The target is a DNA-binding NtrC family response regulator from Sphingobacteriaceae, possibly just one domain of it.

Target sequence: MNAAFDKKIFIVDDDPFLTAMLEQILMEIGFTNLDLFADGKSCIQNIHQKPEIIFLDYQMEEMNGLDVLKKIKENSPETAVIFTTALEDLSIAMQSITHGSCDFLLKKNISRKEVESILSEILN

Starting minibinder: MPPVSPEQRRKMRKALKKYSIEWLRRAAEVLIEAISETDDPDLKEELTVYLELVLEQIPEEER

The predicted pose of the binder on its target:
């Protein structure tokens, strides 16, 4: 896990409370290379940076997270995408696995333990 | 909300094969919680299908 802490992580969510919470958790785990985006357009404009991991919200204005996922996979297919989702969108988050996302995280369940569990599956 | 079609189920089964048993257990726990908390019967039905597909991948002694 220590060698992975410089890996670039994007957090994409228009809710600043959620992005701050995820950022704090990732920093406490030890990650230092974090970029926050409030919308899908800004995330896609920066996808050339080839982030290792993206935490991606489904419900955003202008572009939903599934549309963003498709564009991410077109431009950076090796990026691990984790949908962060509300309960009402969980079925879409499950479907996203067939479209190339690697995991999902229920927003009500965000915790250090849950984030560490997800990251250990992705990064070994 | 459309039902989970046989084609969608087949794609989900294939996608789920790559995950560890630990991941599948966590996914099942999340799905169970979501099913218990939603009042939307269509969403509940859809999530129940996904739960069945996830549990299918876990050997019975590991559940």
């Amino acid at each position: 896990m220590n060698a992975a802490f410089d890996k670039k992580i994007f957090i994409v969510d228009d809710d600043p409370f959620l992005t701050a919470m995820l950022e704090q958790i990732l920093m406490e785990i030890g990650f230092t290379n974090l970029d926050l985006f409030a919308d899908g357009k800004s995330c896609i404009q920066n996808i050339h940076q080839k982030p290792e991991i993206i935490f991606l919200d489904y419900q955003m204005e202008e572009m939903n997270g599934l549309d963003v996922l498709k564009k991410i996979k077109e431009n950076s297919p090796e990026t691990a995408v984790i949908f962060t989702t509300a309960l009402e969108d969980l079925s879409i988050a499950m479907q996203s696995i067939t479209h190339g996302s690697c995991d999902f995280l229920l927003k009500k369940n965000i915790s250090r333990k849950e984030v560490e569990s997800i990251l250990s599956e992705i990064l070994n | 909300m459309p039902p989970v079609s046989p084609e969608q189920r087949r794609k989900m089964r294939k996608a789920l094969k790559k995950y560890s048993i630990e991941w599948l257990r966590r996914a099942a726990e999340v799905l169970i919680e979501a099913i218990s908390e939603t009042d939307d019967p269509d969403l509940k039905e859809e999530l129940t299908v996904y739960l069945e597909l996830v549990l299918e991948q876990i050997p019975e002694e590991e559940r």

All structures and binding effects described here are computed predictions, not measurements.

## Trial 1: E46Q/L47M

Both substitutions sit in the binder's third helix. Glu46 packs against target Ser91 and hydrogen-bonds to Gln95, while Leu47 rests on target Leu90 and Ser91.

Predicted binding is essentially unchanged, and the starting design remains the incumbent, the best so far. Gln46 hydrogen-bonds to Ser91 instead, and Met47 keeps Ser91 but loses Leu90. Binder Glu37 also loses its salt bridge to target Lys108. Each replacement resembles the original in size and polarity, which may explain the tolerance.

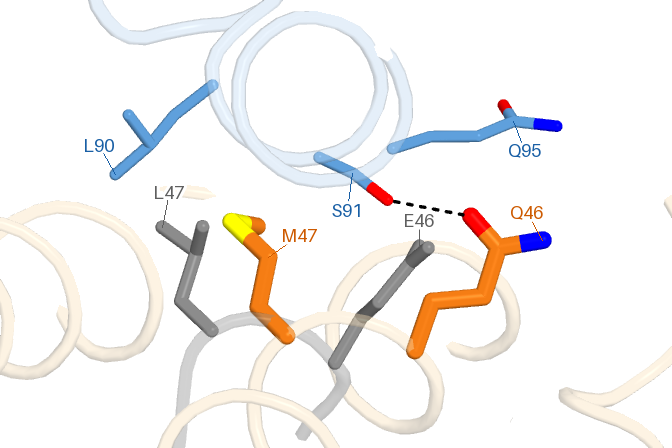
L47M and E46Q beside target Leu90, Ser91 and Gln95, with old side chains in gray, new ones in orange and target residues in blue. Throughout, dashed lines are the polar contacts of just the one model drawn; only those that persist from model to model count as bonds in the text.

## Trial 2: A15V/Y50M

Ala15, in the binder's first helix, touches target Ile97 and Thr98. Tyr50, in the third, lies against target Ser91 and Met94 and hydrogen-bonds to Gln95.

The pair comes out behind in the prediction and is dropped. Val15 keeps alanine's partners, while Met50 contacts Met94 and Gln95 without the hydrogen bond or the packing on Ser91. Losing tyrosine's ring and hydroxyl is a plausible cost, though valine may contribute.

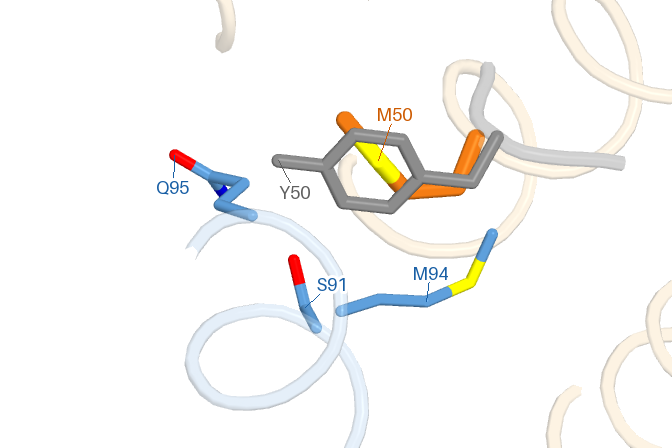
Y50M with target Ser91, Met94 and Gln95.

## Trial 3: Y19W/A27G

Tyr19, in the loop after the binder's first helix, packs against target Ile97 and Cys102 and hydrogen-bonds to the Cys102 backbone. Ala27, in the second helix, touches target Phe104.

The modelled interface deteriorates sharply. Trp19 reaches Phe104 but lacks the backbone hydrogen bond, and Gly27 makes no steady contact. Binder Trp23 also loses its packing on Phe104 and its hydrogen bond to Asp103. The larger ring may disturb Trp23, or glycine may loosen the helix.

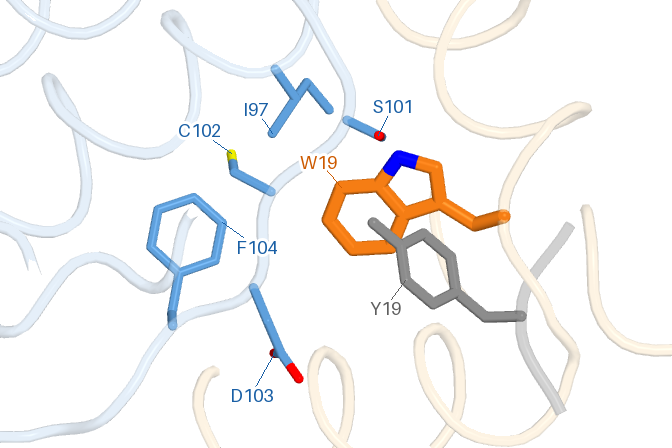
Y19W with target Ile97, Ser101, Cys102, Asp103 and Phe104.

## Trial 4: Y50R

Arginine replaces the binder tyrosine that covers Ser91 and Met94 and hydrogen-bonds to Gln95, all on one target helix.

This is predicted to diminish binding greatly. The variant has no reliable placement on the target, so its contacts cannot be read. A flexible, charged side chain is probably a poor substitute for a flat ring against hydrophobic Met94.

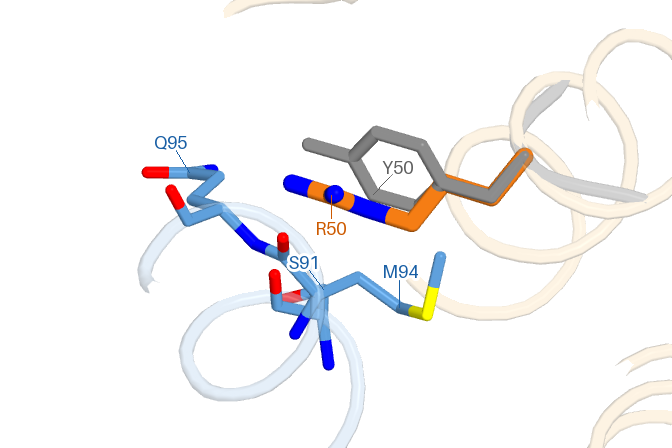
Y50R overlaid on the incumbent's pose, with target Ser91, Met94 and Gln95.

## Trial 5: V30D/Y50F

Val30, in the binder's second helix, packs against Phe104 and Leu106 on a target strand. Tyr50 keeps its ring but gives up the hydroxyl available to target Gln95.

Together they are expected to hurt badly, and no dependable binding arrangement emerges. Burying aspartate's charge against hydrophobic side chains seems the likelier problem, but the cost of removing the hydroxyl is not isolated.

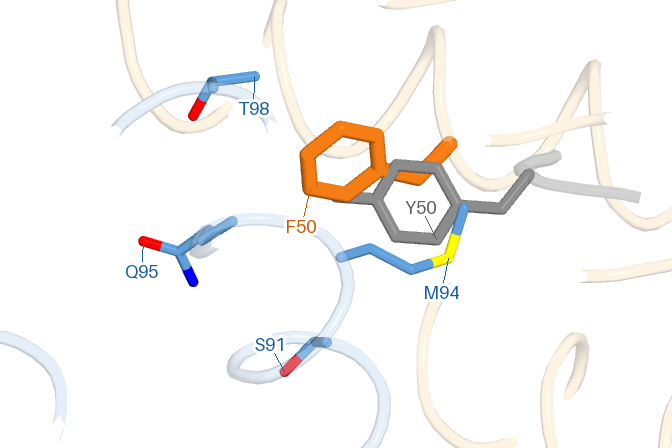
Y50F with target Ser91, Met94, Gln95 and Thr98.

## Trial 6: W23K/V30I

Trp23, in the binder's second helix, contacts target Ile97, Asp103 and Phe104 and hydrogen-bonds to Asp103. Val30 lies on target Phe104 and Leu106.

The prediction puts this variant about level with the incumbent, which stays. Lys23 hydrogen-bonds to the Cys102 backbone and lies against Asp103 and Glu121, while Ile30 extends valine's contacts to Leu90. A long, positive side chain may suit these acidic neighbors, or the extra isoleucine packing may offset the lost ring.

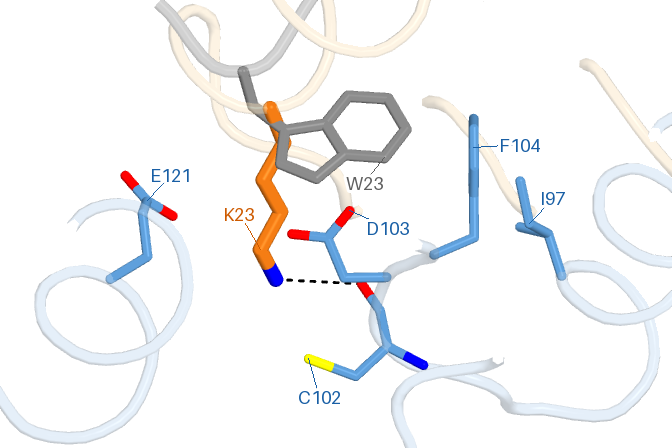
W23K with target Ile97, Cys102, Asp103, Phe104 and Glu121.

## Trial 7: M12F

Met12, in the binder's first helix, packs against target Met94 and Thr98.

The modelled interface improves, and M12F is carried forward in the new incumbent. Phe12 keeps those partners and adds Ile97, although binder Ala15 loses touch with Thr98. A broad, rigid, nonpolar ring probably covers this hydrophobic face of the target helix more fully than methionine does.

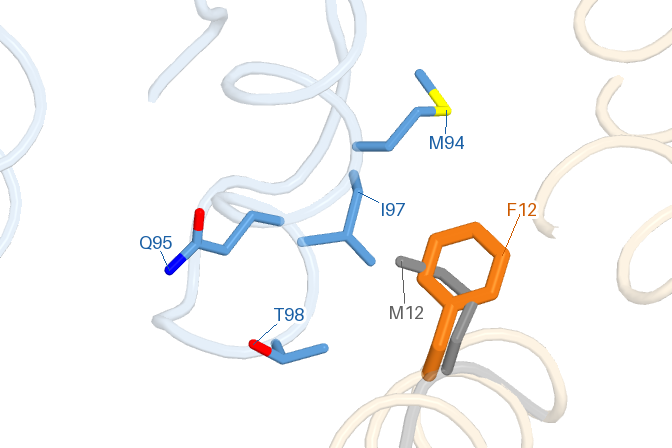
M12F with target Met94, Gln95, Ile97 and Thr98.

## Trial 8: W23Y/V30W

In the incumbent, binder Trp23 hydrogen-bonds to target Asp103 and packs against it, Phe104 and Glu121. Val30 still meets target Phe104 and Leu106.

The variant falls far behind in the prediction, with no trustworthy position on the target. Tryptophan may be too bulky for a site that holds valine or isoleucine, though Tyr23 could share responsibility.

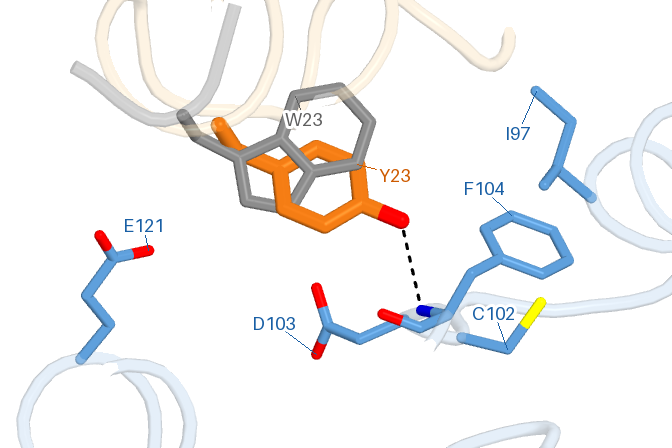
W23Y with target Ile97, Cys102, Asp103, Phe104 and Glu121.

## Trial 9: F12V/K18Y

Both substitutions are in the binder's first helix, where Phe12 spans target Met94, Ile97 and Thr98 and Lys18 only grazes Ser101.

This combination is expected to reduce affinity. Val12 retains only Thr98, and Tyr18 finds no lasting partner. Valine's shorter reach is the natural explanation, although it is not tested alone.

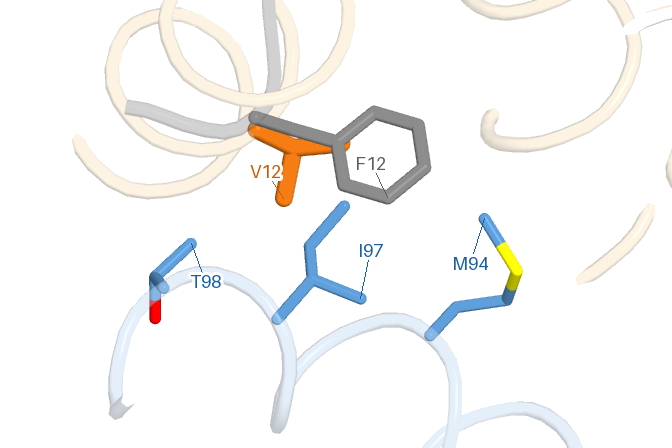
F12V with target Met94, Ile97 and Thr98.

## Trial 10: Y19L

Leucine replaces the binder's loop tyrosine, which contacts target Ile97 and Cys102 and hydrogen-bonds to the Cys102 backbone.

Modelled binding holds roughly steady, and the incumbent keeps Tyr19. Leu19 merely brushes Ile97 and Cys102, but binder Trp23 now packs against Ile97 and makes its own hydrogen bond to the Cys102 backbone. Tryptophan appears to take over much of tyrosine's role.

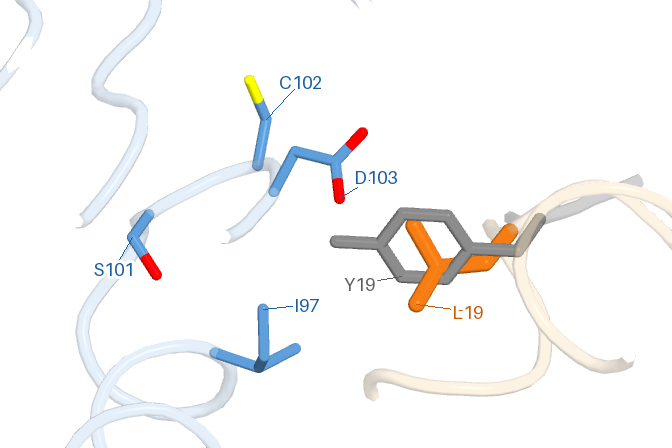
Y19L with target Ile97, Ser101, Cys102 and Asp103.

## Trial 11: L31Q/A34L

In the binder's second helix, Leu31 packs against target Leu90 and Met94, and Ala34 lightly touches Leu87 and Leu90.

Binding is predicted to diminish steeply, and the complex cannot be modelled with confidence. Glutamine brings a polar amide to a hydrophobic patch, while leucine adds bulk where space may be short. Either could be responsible.

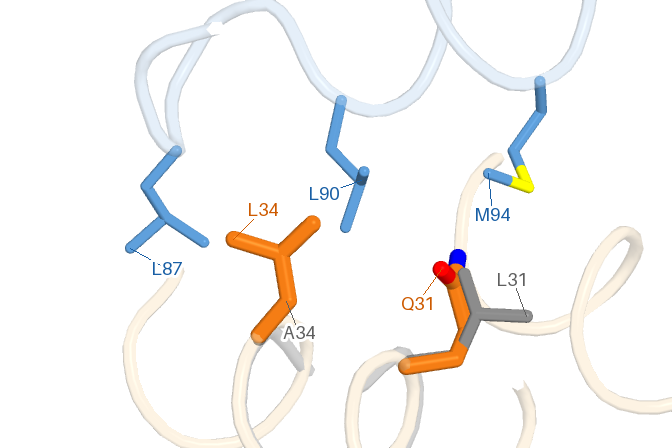
L31Q and A34L overlaid on the incumbent's pose, with target Leu87, Leu90 and Met94.

## Trial 12: A34W

Tryptophan replaces binder Ala34, whose methyl group just reaches target Leu87 and Leu90.

On its own, this is expected to hurt severely, leaving the binding arrangement uncertain. Alanine's light contact evidently need not mean spare room: a large ring probably keeps the second helix from settling against the target.

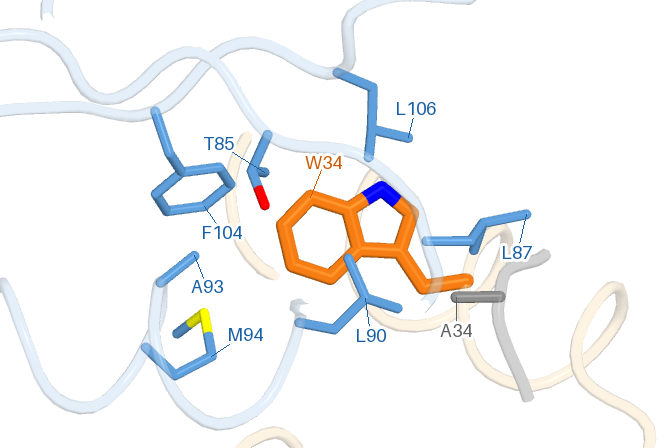
A34W with target Thr85, Leu87, Leu90, Ala93, Met94, Phe104 and Leu106.

## Trial 13: L31H

Histidine takes the place of binder Leu31, which rests on target Leu90 and Met94.

The modelled interface deteriorates drastically, and no convincing pose is found. A polar ring likely fits poorly against these nonpolar side chains. This agrees with the earlier variant carrying Gln31, and here position 31 is the only change.

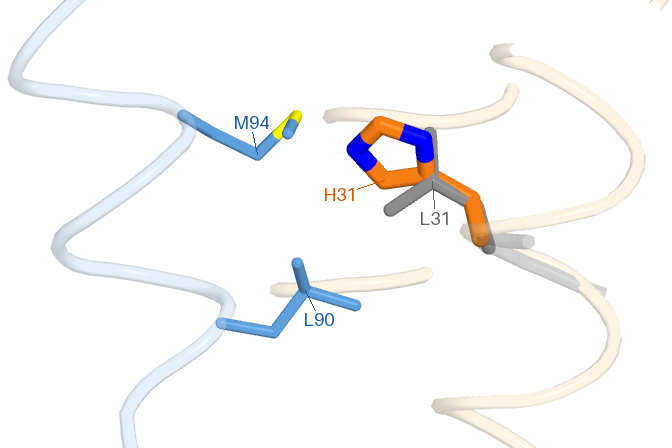
L31H overlaid on the incumbent's pose, with target Leu90 and Met94.

## Trial 14: F12Y

This substitution adds a hydroxyl to the binder ring lying across target Met94, Ile97 and Thr98.

Tyrosine comes out behind phenylalanine in the prediction. It keeps the same partners, while binder Ala15 loses Ile97, and Trp23 and Tyr50 gain packing on Ile97 and Gln95 respectively. These contacts do not clearly explain the result. The hydroxyl may pay for shedding water without gaining a hydrogen bond.

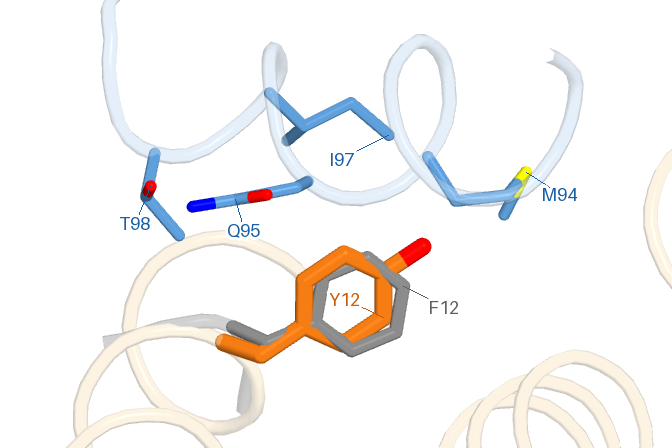
F12Y with target Met94, Gln95, Ile97 and Thr98.

## Trial 15: F12I/E37Q

Binder Phe12 covers target Met94, Ile97 and Thr98, and Glu37, in the second helix, forms a salt bridge with target Lys108.

A large reduction in affinity is expected. Ile12 keeps Ile97 and Thr98 but misses Met94, and neutral Gln37 packs against Leu87 in place of the salt bridge. Binder Ala27 also loses Phe104. Both substitutions may contribute, although that bridge disappears in trial 1 with little net effect.

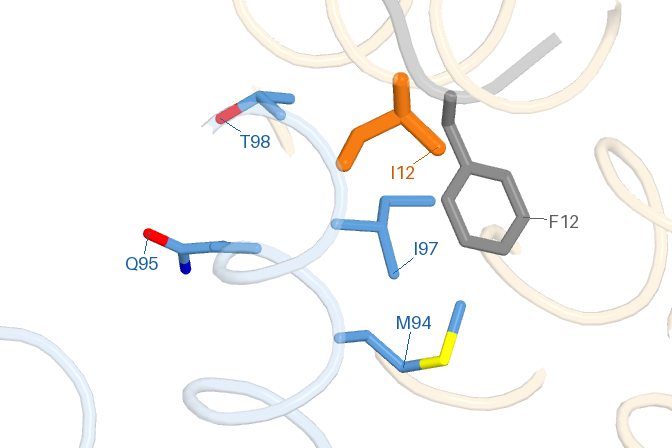
F12I with target Met94, Gln95, Ile97 and Thr98.

## Trial 16: K11A/A34F

Lys11, in the binder's first helix, packs against target Thr98. Ala34 makes glancing contact with target Leu87 and Leu90.

The prediction places this pair far behind the incumbent. Ala11 still touches Thr98, and Phe34 packs against Leu87, Glu88 and Leu90. However, the salt bridges from binder Arg26 to Asp103 and from Glu37 to Lys108 vanish, as does Leu43's contact with Glu88. The ring probably gains local packing by displacing its neighbors, consistent with the other enlargements at position 34, though K11A may also matter.

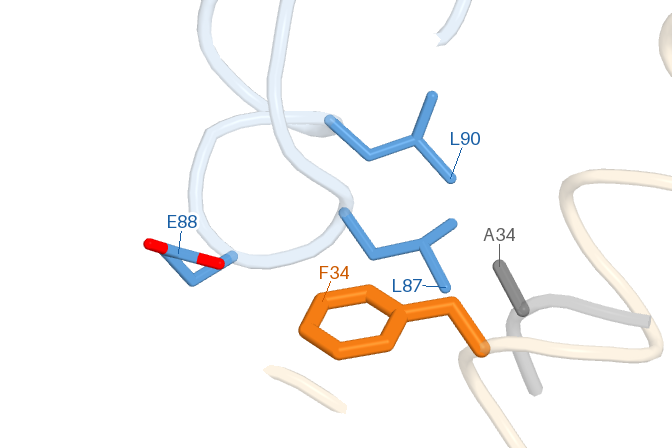
A34F with target Leu87, Glu88 and Leu90.

## Trial 17: W23S

Serine replaces binder Trp23, which packs against target Asp103, Phe104 and Glu121 and hydrogen-bonds to Asp103.

This is predicted to diminish binding substantially. Ser23 still hydrogen-bonds to Asp103, but the packing is gone, so the bond alone seems insufficient. Since the variant with Lys23 and Ile30 holds level, the position may need reach and contact area more than an aromatic ring as such.

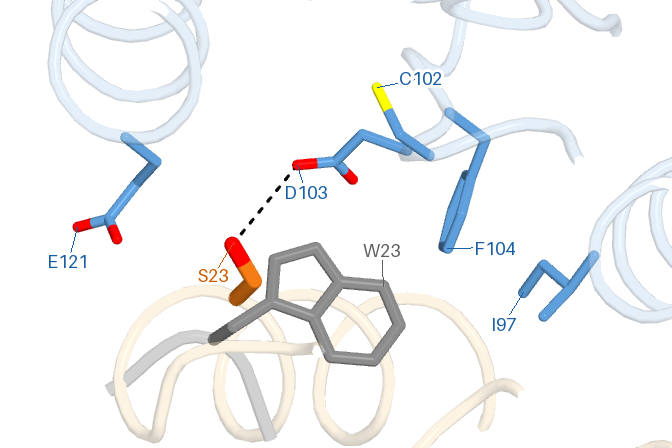
W23S with target Ile97, Cys102, Asp103, Phe104 and Glu121.

## Trial 18: E33D/E52R

Glu33, in the binder's second helix, forms a salt bridge with target Lys108. Glu52, in the third, has no steady target contact.

The pair is predicted to boost binding, and both substitutions join M12F in the incumbent. Neither Asp33 nor Arg52 makes a lasting contact with the target, so the contacts do not explain the gain. E52R makes the binder less negative, which might suit an acidic target or alter interactions within the binder.

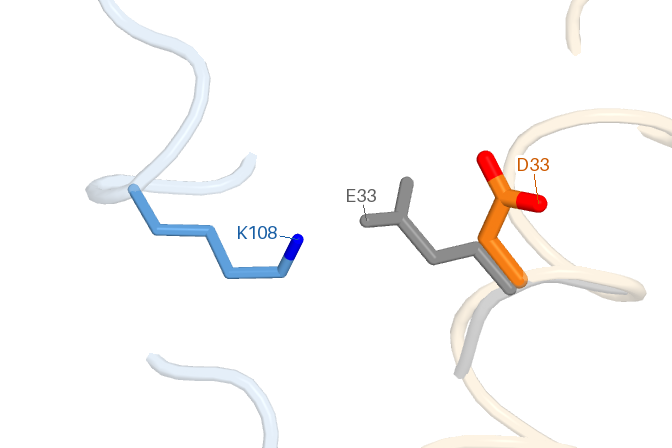
E33D with target Lys108.

## Trial 19: Q8L/E22K

Gln8, in the binder's first helix, only skims target Gln95 and Thr98. Glu22, in the second, has no steady contact in the incumbent, though in the starting design it lies near the like-charged target Glu121.

These substitutions are expected to enhance affinity, and both are kept. Leu8 packs against Gln95 and Thr98, and Lys22 just reaches Glu121. Leucine may extend the nonpolar surface beside Phe12, while lysine may ease charge repulsion. Their separate contributions are unknown.

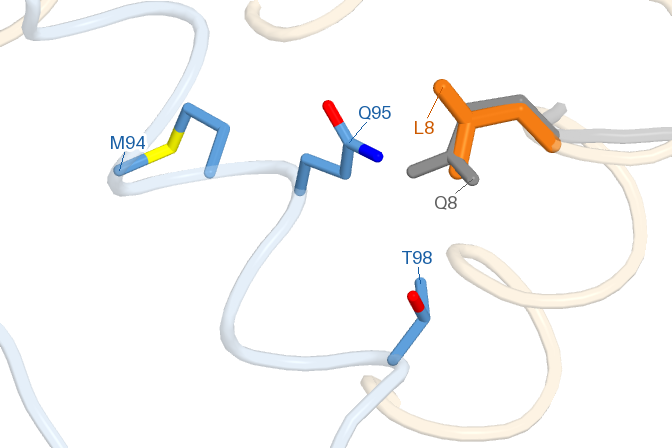
Q8L with target Met94, Gln95 and Thr98.

## The resulting design

The best design overall carries Q8L/M12F/E22K/E33D/E52R. It comes out far ahead of the starting design in the prediction, with a confidently modelled interface.

Final sequence: MPPVSPELRRKFRKALKKYSIKWLRRAAEVLIDAISETDDPDLKEELTVYLRLVLEQIPEEER

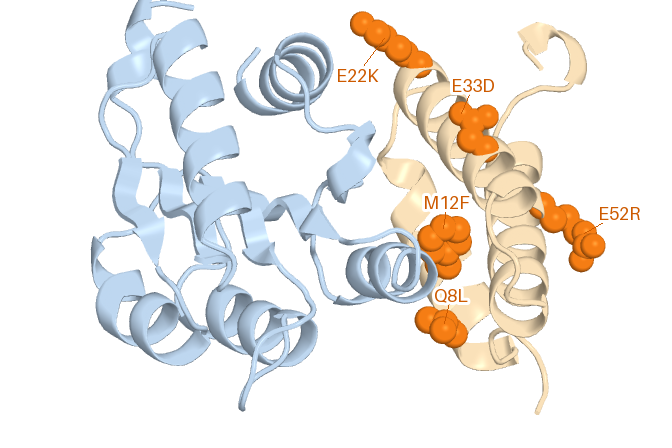
The whole final complex, with the target in pale blue, the binder in pale orange and side chains that differ from the start as orange spheres.

## What this target wants

The predictions favor nonpolar coverage of the target helix bearing Leu90, Met94, Ile97 and Thr98. Phenylalanine is the best residue tried at binder position 12, leucine suits 31, and tyrosine is preferred at 50. Leu8 extends this surface, though its benefit is seen only together with Lys22.

Against the target strand bearing Asp103, Phe104 and Leu106, they favor a side chain with reach at binder position 23, such as tryptophan or possibly lysine, and a modest hydrophobic one at 30, valine or isoleucine. Alanine is the safest choice at 27 and 34, while 19 accepts tyrosine or leucine.

Around this core, binder Arg26 pairs with target Asp103 and Glu114, and Glu37 with Lys108. Not every salt bridge appears necessary, since the design advances while losing the one from position 33. Both favored charge reversals replace glutamate with a positive residue, though neither is tested alone.

The predictions argue against bulk at 34, polar side chains at 31, serine at 23, arginine at 50 and tyrosine at 12. On the weaker evidence of paired substitutions, they also disfavor aspartate or tryptophan at 30 and valine or isoleucine at 12.